Mutating a nanobody against a Lysobacter DUF4404 family protein

The target is a DUF4404 family protein from Lysobacter: MPLSRERLEAELTALEAQLPQIEDGSDRHDVLAAFARVANPVLDQAAPEDYAYAVDRVQAMLAARGLVLEDDGVG

The starting nanobody, numbered sequentially and not by an antibody scheme: QLQLVESGGGLVQAGGSLRLSCTASGSTRWMGWFRQGPGKEREFVASIFVSDGSTYYVDSVKGRFTISRDNAKNTLYLQMNSLKSEDTAVYYCAAVGQLGGLLTKHWGKGTRVTVSS

In silico complex, binder last:
């Protein structure tokens, strides 16, 4: 059963909170793989109408820390 | 890098039909259509999950638009029937693929649809 929007927001917030520790524990190339192991299960649980938003949120977290280029999508 | 190429846009009279296509250059897990009308924010239209073919539509297009995918050609379609003037927009293909194991969303450049009254 997919996550409600409210629970999805909570999981995304938790992912964002984990990212600094993953960054500290990995070199730059390993950060994306390490983060994917925790982020992808959250994304897979998003409801269909929320999936694109959830992926955008994860990309934005990484972009804010300089780990990927910023997506040009409008929220 | 995943690339998305849309086609099929054009001018059509209200009540008419149009089919949009989007070909992806690589593996995808999710594909969808968004649109941006004049002076409006980009909005979700429809999506399909590649693994099980499940689909979702925004309410305003339900019953009029059909999303589908040809897995062999890695091509997404949007069949738009009973078009209305409010459907006028640039339609963007979007897809989720992988970069370093992480799911990432990618955008096409868009194809313009104009519905004349």
């Amino acid at each position: 059963m997919p996550l409600s929007r409210e629970r999805l927001e909570a999981e995304l917030t938790a992912l964002e909170a984990q990212l600094p520790q993953i960054e500290d524990g990995s070199d730059r190339h390993d950060v994306l793989a390490a983060f994917a192991r925790v982020a992808n299960p959250v994304l897979d649980q998003a409801a269909p109408e929320d999936y694109a938003y959830a992926v955008d949120r994860v990309q934005a977290m990484l972009a804010a820390r300089g780990l990927v280029l910023e997506d040009d999508g409008v929220g | 890098q995943l690339q998305l190429v849309e086609s099929g846009g054009g001018l059509v009279q209200a009540g008419g039909s149009l089919r949009l296509s989007c070909t992806a250059s690589g593996s995808t897990r999710w594909m969808g259509w968004f649109r941006q009308g004049p002076g409006k924010e980009r909005e979700f239209v429809a999506s399909i999950f590649v693994s099980d073919g499940s689909t979702y539509y925004v309410d305003s297009v339900k019953g009029r638009f059909t999303i589908s995918r040809d897995n062999a050609k890695n091509t997404l379609y949007l069949q738009m029937n009973s078009l209305k003037s409010e459907d006028t927009a640039v339609y963007y293909c979007a897809a989720v693929g992988q970069l370093g194991g992480l799911l990432t969303k990618h955008w096409g450049k868009g194809t313009r649809v104009t519905v004349s009254s």

All structures and effects on binding described here are computed predictions, and none has been measured.

1. The binder takes S47E, F49L and G101R together. Its S47 has no steady partner, F49 rests against target P48 and Y51, and G101 makes a backbone hydrogen bond to target N40. The modelled interaction gets weaker, so the starting design remains the parent. The variant cannot be placed reliably, and the cost could come from the lost ring, the lost glycine or either new charge.

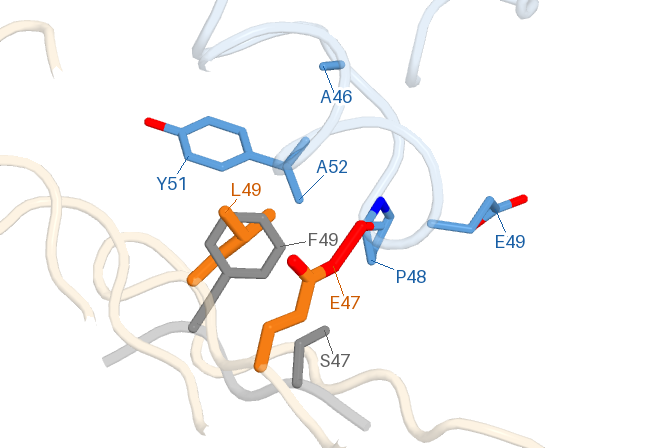
Binder mutations F49L and S47E, with old side chains in gray and new ones in orange, and target residues including P48, E49 and Y51 in blue. Dashes in these pictures mark polar contacts in a single prediction; the text counts only contacts that most of the models share.

2. L102R replaces a binder leucine that touches target A36, V58 and L62. The variant is predicted to bind more weakly and is dropped. Its position on the target is uncertain, but the leucine's partners are all nonpolar and would probably offer a charged group little in return for shedding its water.

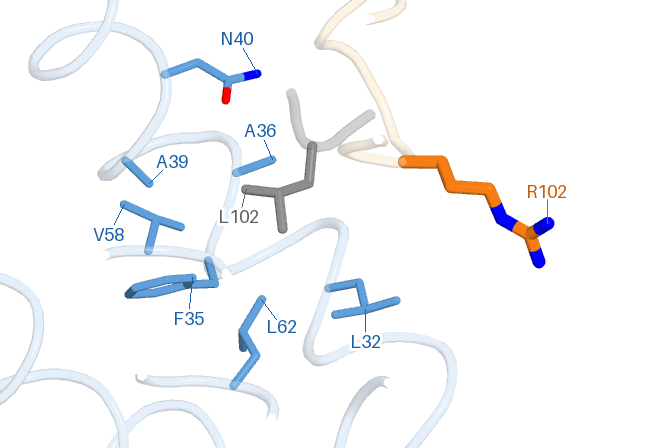
L102R laid onto the parent's pose, with target L32, A36, V58 and L62.

3. T104W puts an indole where the binder's threonine only grazes target V55 and Q59. The result is a predicted loss, and T104 stays. No dependable arrangement emerges; perhaps there is too little room beside this target helix for so large a ring.

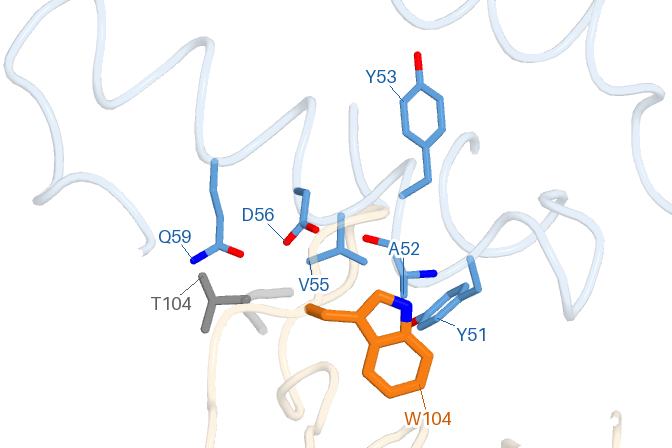
T104W laid onto the parent's pose, with target V55, D56 and Q59.

4. Q98Y, L102K and L103F all fall in the binder's CDR3 loop. Q98 has no lasting contact, L102 meets target A36, V58 and L62, and L103 lies against target N40 and L43, with a backbone hydrogen bond to N40. By the model this variant is less likely to bind, and it is set aside. Its contacts are unresolved. A charge at 102 is a plausible cause, as in step 2, but the other mutations may contribute.

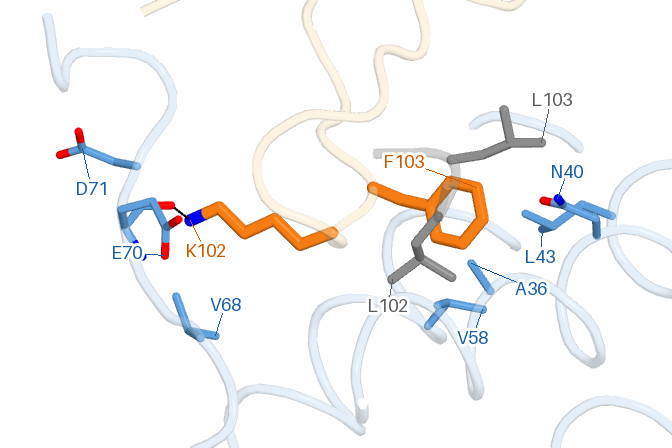
L103F and L102K, with target A36, N40, L43 and V58.

5. K105N shortens and neutralizes a binder lysine that forms a salt bridge with target D56 and a backbone hydrogen bond to target Q59. The modelled interaction gets much stronger, and this becomes the parent. N105 keeps the backbone bond, hydrogen bonds to D56 and settles against target A52, V55 and D56. Elsewhere, binder F44 reaches target E49, binder W107 hydrogen bonds to target D56, and binder L102 leaves target V58. Binder L103 gains target V55 while losing its backbone bond to N40. A compact residue seems to seat the loop better on the helix, which apparently outweighs the salt bridge.

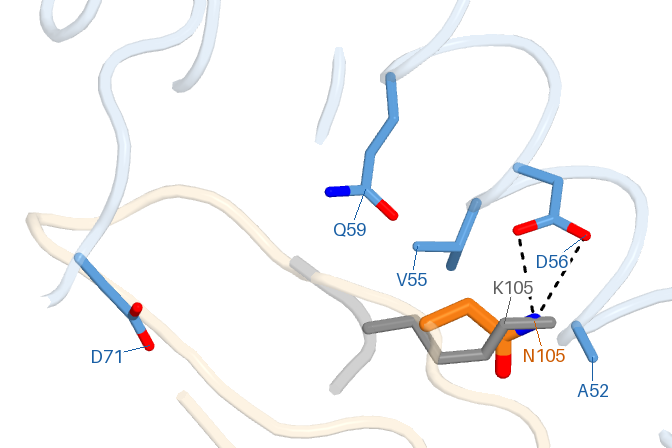
K105N, with target A52, V55, D56 and Q59.

6. Next come T28V, L102V and L103R. In the parent, binder T28 has no regular partner, L102 touches target L32, A36 and L62, and L103 touches target N40, L43, Y51 and V55. The variant is predicted to bind more tightly, and all three mutations are carried forward. V28 still makes no steady contact, while V102 sits against target L32 and L69. R103 stays on N40, L43 and V55, adding a salt bridge to target D44 and a hydrogen bond to target Y51. Arginine plausibly suits this site because its stem can stand in for leucine while its tip reaches polar partners, though this step alone cannot assign the credit.

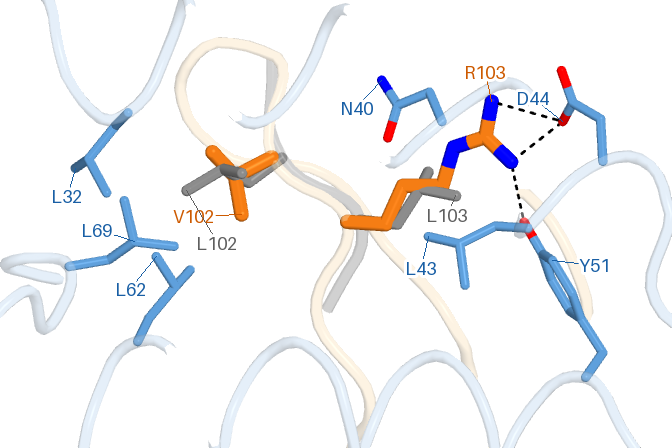
L103R and L102V, with target L32, N40, L43, D44, Y51 and L69.

7. V102Q, R103F and N105Y alter the binder's valine beside target L32 and L69, its arginine bonded to target D44 and Y51, and its asparagine on target A52, V55 and D56. The predicted loss is large, and the parent stands. With no trustworthy placement, I can only suspect some mix of a polar amide among leucines, a missing salt bridge and an oversized ring at 105.

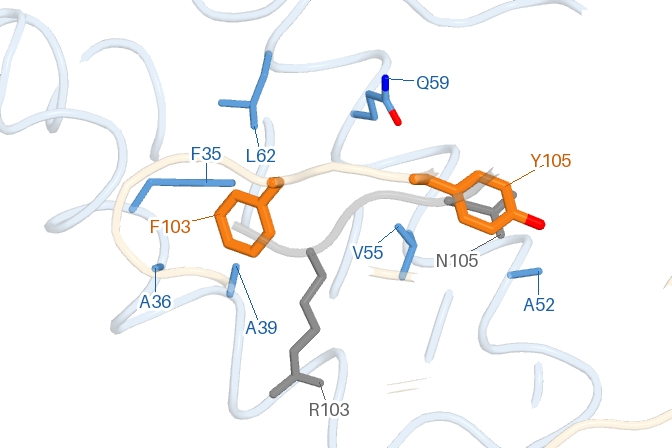
R103F and N105Y, with target A36, A39, A52, V55 and Q59.

8. R103F now comes alone, replacing the arginine that lies along target N40, L43 and V55 and bonds to D44 and Y51. The mutation is predicted to destabilize the complex and is not kept. Phenylalanine preserves the packing but makes neither polar interaction. Among other shifts, binder L99 and V102 lose target L69, and binder R29 picks up a hydrogen bond to target Y51. This suggests that the charged tip at 103 supplies something that packing alone does not.

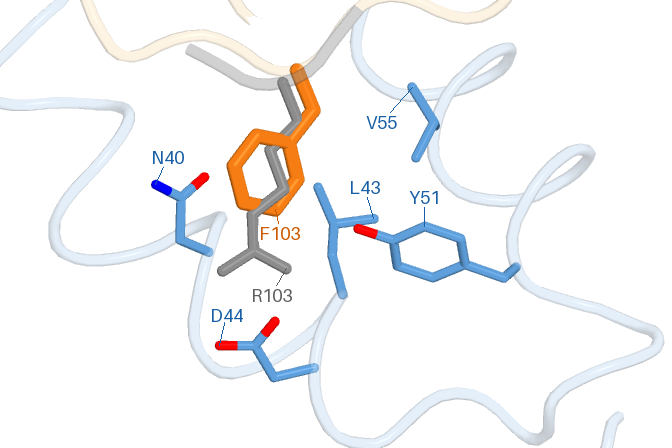
R103F, with target N40, L43, D44, Y51 and V55.

9. S47T adds a methyl group to a binder framework serine that just brushes target P48. The modelled interaction weakens, so serine is retained. T47 makes fuller contact with P48, but binder F44 loses that proline, and binder Q1 loses a backbone hydrogen bond to target D71. The threonine may simply displace a neighbour, although these small changes do not clearly explain the result.

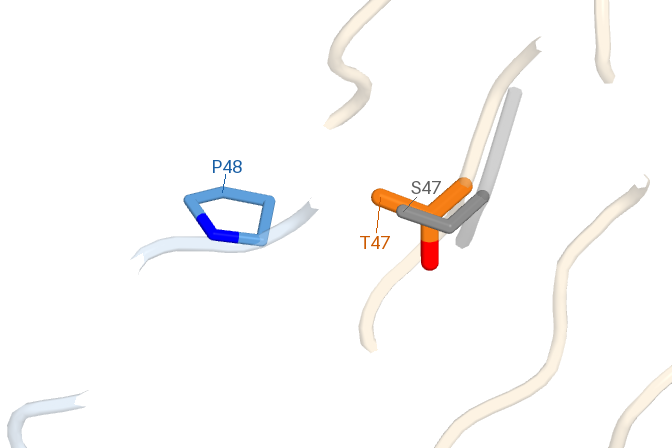
S47T, with target P48.

10. Y56R exchanges a binder tyrosine that leans on target P48. Predicted binding is about the same, and the parent is unchanged. R56 still touches P48 and adds a salt bridge to target E49, which may be too exposed to water to be worth much. The F44 and Q1 contacts lost in step 9 disappear here too, so they are a doubtful explanation for that earlier loss.

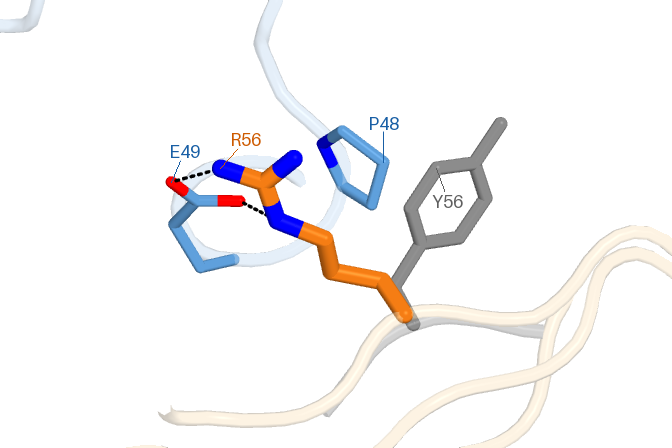
Y56R, with target P48 and E49.

11. N105L swaps an amide for a hydrocarbon of similar shape. The binder's asparagine sits on target A52, V55 and D56, hydrogen bonding to D56 and, through the backbone, to Q59. There is a predicted gain, and the variant becomes the parent. L105 keeps the packing and the backbone bond, while the hydrogen bonds to target D56 from both position 105 and binder W107 are gone. Fit therefore seems to matter more here than polar pairing, with leucine probably the better match for the alanine and valine beneath it.

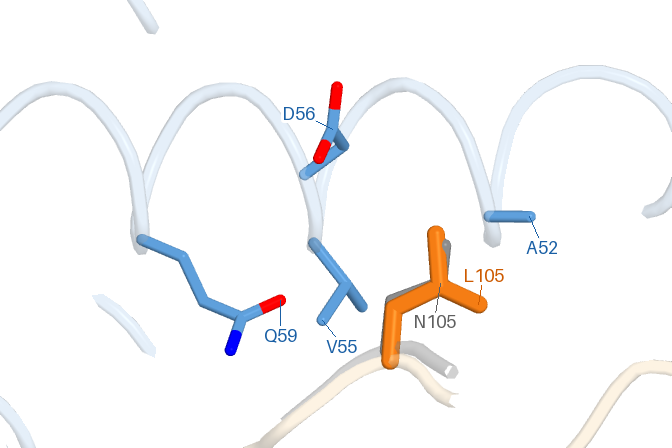
N105L, with target A52, V55, D56 and Q59.

12. W30Y, V96M and L99T are made together. Binder W30 covers target Y51 and A52, V96 meets target Y51 and V55, and L99 touches target D71. The model finds the variant far less likely to bind, and it is discarded. It has no well-defined binding position. Reshaping two residues around target Y51 could spoil a close fit, but none of the three mutations is tested alone.

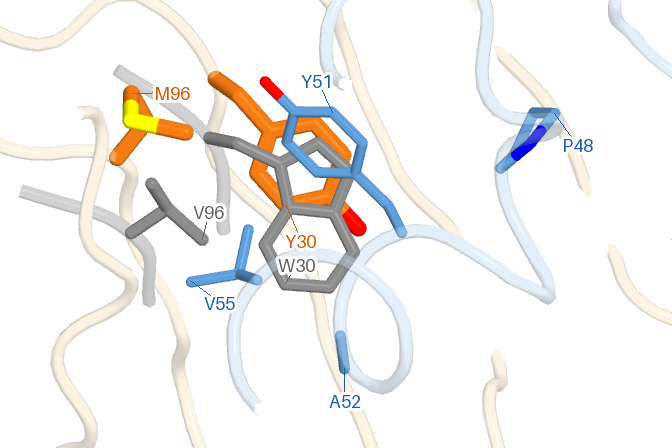
W30Y and V96M, with target P48, Y51, A52 and V55.

13. L99A trims the binder leucine that rests on target D71. The modelled interaction is essentially unchanged, and the parent keeps L99. Alanine makes only glancing contact with target L69, which suggests that the leucine's contact with the aspartate contributes little.

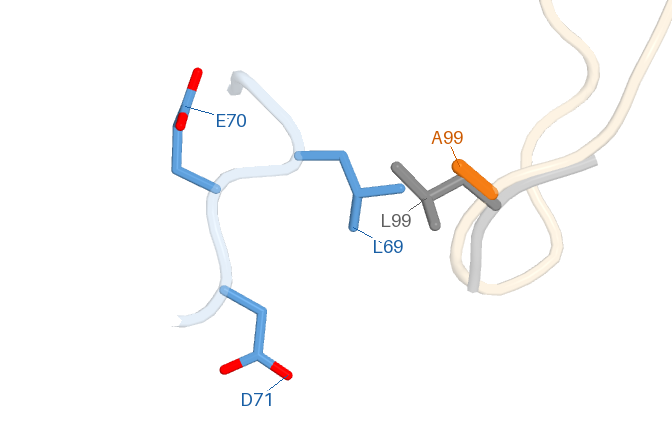
L99A, with target L69, E70 and D71.

14. L99R, V102K and L105Q replace three hydrophobic binder residues: L99 beside target D71, V102 among target L32, L62 and L69, and L105 on target A52, V55 and D56. Binding is predicted to be much weaker, so none is carried forward. The new contacts cannot be read with confidence. Lysine among three leucines is a natural suspect, in line with the other polar residues tried at 102, but glutamine at 105 may also be costly.

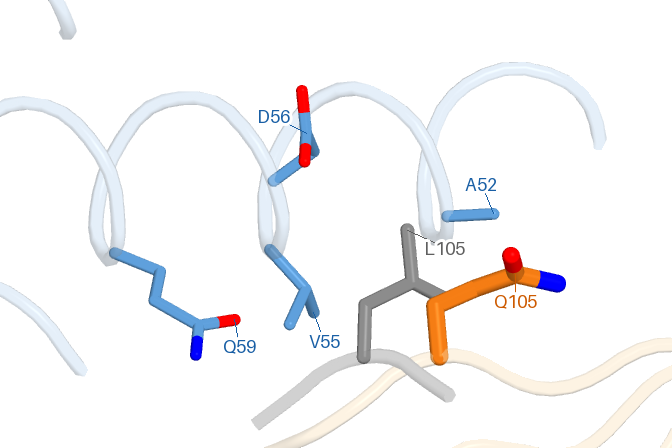
L105Q, with target A52, V55, D56 and Q59.

15. L99S puts a small hydroxyl side chain in place of the leucine next to target D71. The model shows neither a clear gain nor a clear loss, and the parent stays. S99 hydrogen bonds to the backbone of target E70, probably just replacing a bond that this loop would otherwise make with water.

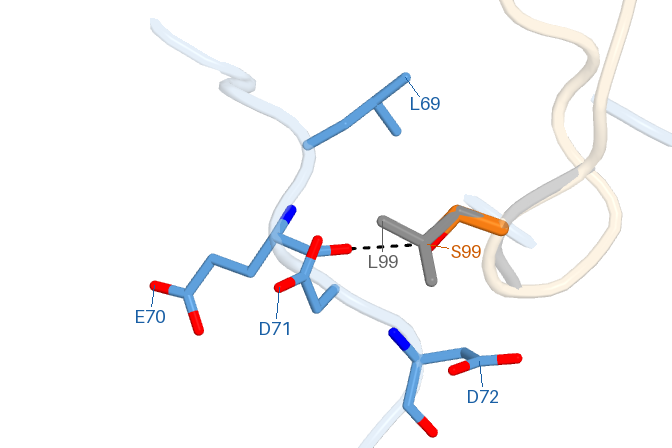
L99S, with target L69, E70, D71 and D72.

16. L99R, on its own this time, changes the same leucine at target D71. Predicted binding again holds level, and the mutation is not adopted. R99 lies against target L69 and forms a salt bridge with target D72, to no evident benefit. Position 99 appears tolerant, which points to V102K, L105Q or both as the source of the loss in step 14.

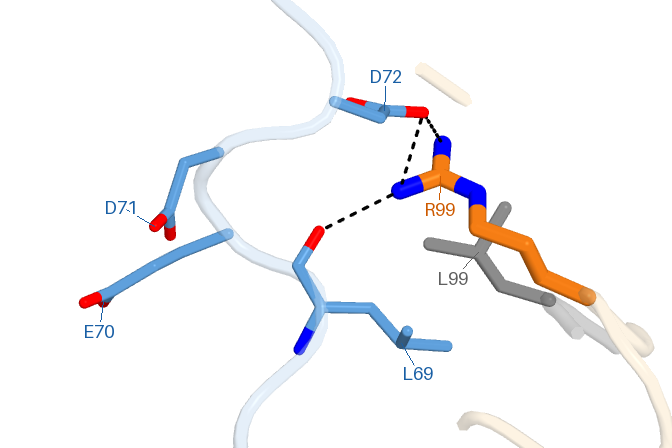
L99R, with target L69, E70, D71 and D72.

17. L105F introduces a phenyl ring where the binder's leucine contacts target A52, V55 and D56 and makes its backbone bond to Q59. This is predicted to destabilize the complex severely, and leucine stays. F105 has the same partners, and the only contact lost is between binder R103 and target V55. That hardly accounts for so large an effect, though the ring may wedge the loop away from the helix.

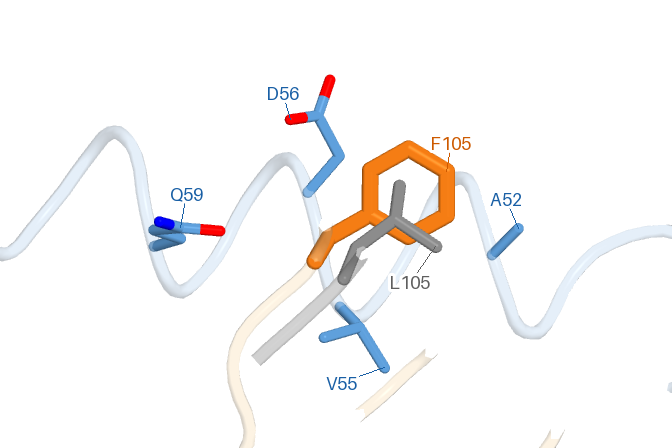
L105F, with target A52, V55, D56 and Q59.

18. L105H places a smaller, polar ring at that leucine's site by target A52, V55, D56 and Q59. The modelled interaction gets far weaker, leaving the parent in place. H105 retains all these contacts and even adds a hydrogen bond to D56, so the contacts do not explain the loss. Taken with phenylalanine, it suggests that a flat, rigid ring fits poorly here whatever its polarity.

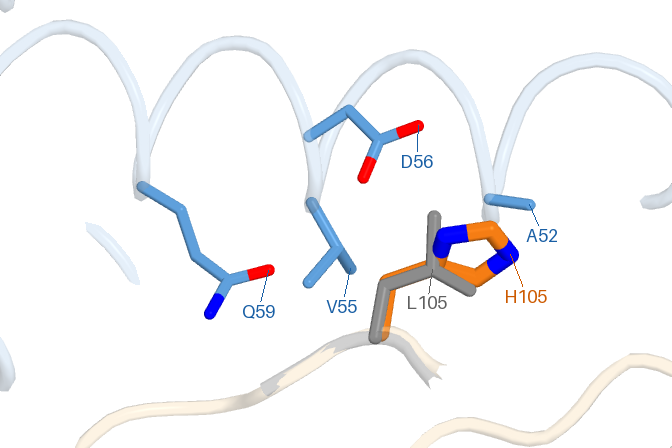
L105H, with target A52, V55, D56 and Q59.

19. G100S gives a side chain to a binder glycine that scarcely reaches target A33. There is no appreciable change in predicted binding, and glycine is kept. S100 only skims target L32 and A33, so there seems to be room for a small residue but little for it to grip.

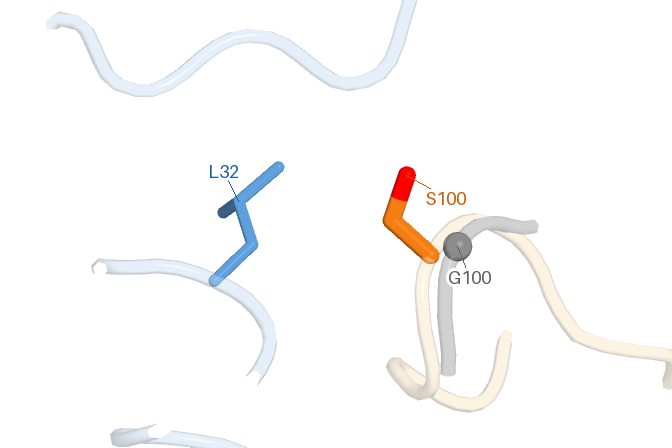
G100S, with target L32.

The best design overall is the parent from step 11, which carries T28V, L102V, L103R and K105L relative to the start. It is predicted to bind far more tightly than the starting nanobody, and its interface is modelled with confidence.

Final sequence: QLQLVESGGGLVQAGGSLRLSCTASGSVRWMGWFRQGPGKEREFVASIFVSDGSTYYVDSVKGRFTISRDNAKNTLYLQMNSLKSEDTAVYYCAAVGQLGGVRTLHWGKGTRVTVSS

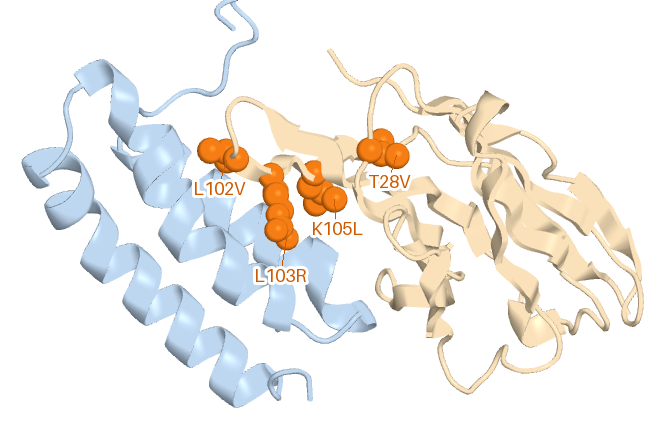
The whole final complex, with the target in pale blue, the binder in pale orange and the side chains that differ from the start as orange spheres.

For this target, the predictions favor a binder that lies close along the helix running from target P48 to L62. Binder W30, F34, F49 and V96 together cover target Y51, A52 and V55 with aromatic and aliphatic side chains, while binder F44 and Y56 meet target P48. Backbone hydrogen bonds tie binder G101 to target N40 and binder L105 to target Q59.

The clearest side-chain preference is at binder 105, where a compact, branched residue does best: leucine, then asparagine, both well ahead of lysine. At binder 103 the predictions favor arginine, which combines packing with bonds to target D44 and Y51. Binder 102 faces target L32, L62 and L69 and appears to need an aliphatic residue such as valine, although valine's advantage over leucine is never isolated.

The predictions argue against rings at binder 105, tryptophan at 104, threonine at 47 and positive charge at 102. Binder positions 56, 99 and 100 tolerate the single mutations tried, but added polar bonds to target E49, E70 or D72 bring no predicted gain. In these models, a close fit against the target's helices counts for more than extra bonds around the rim.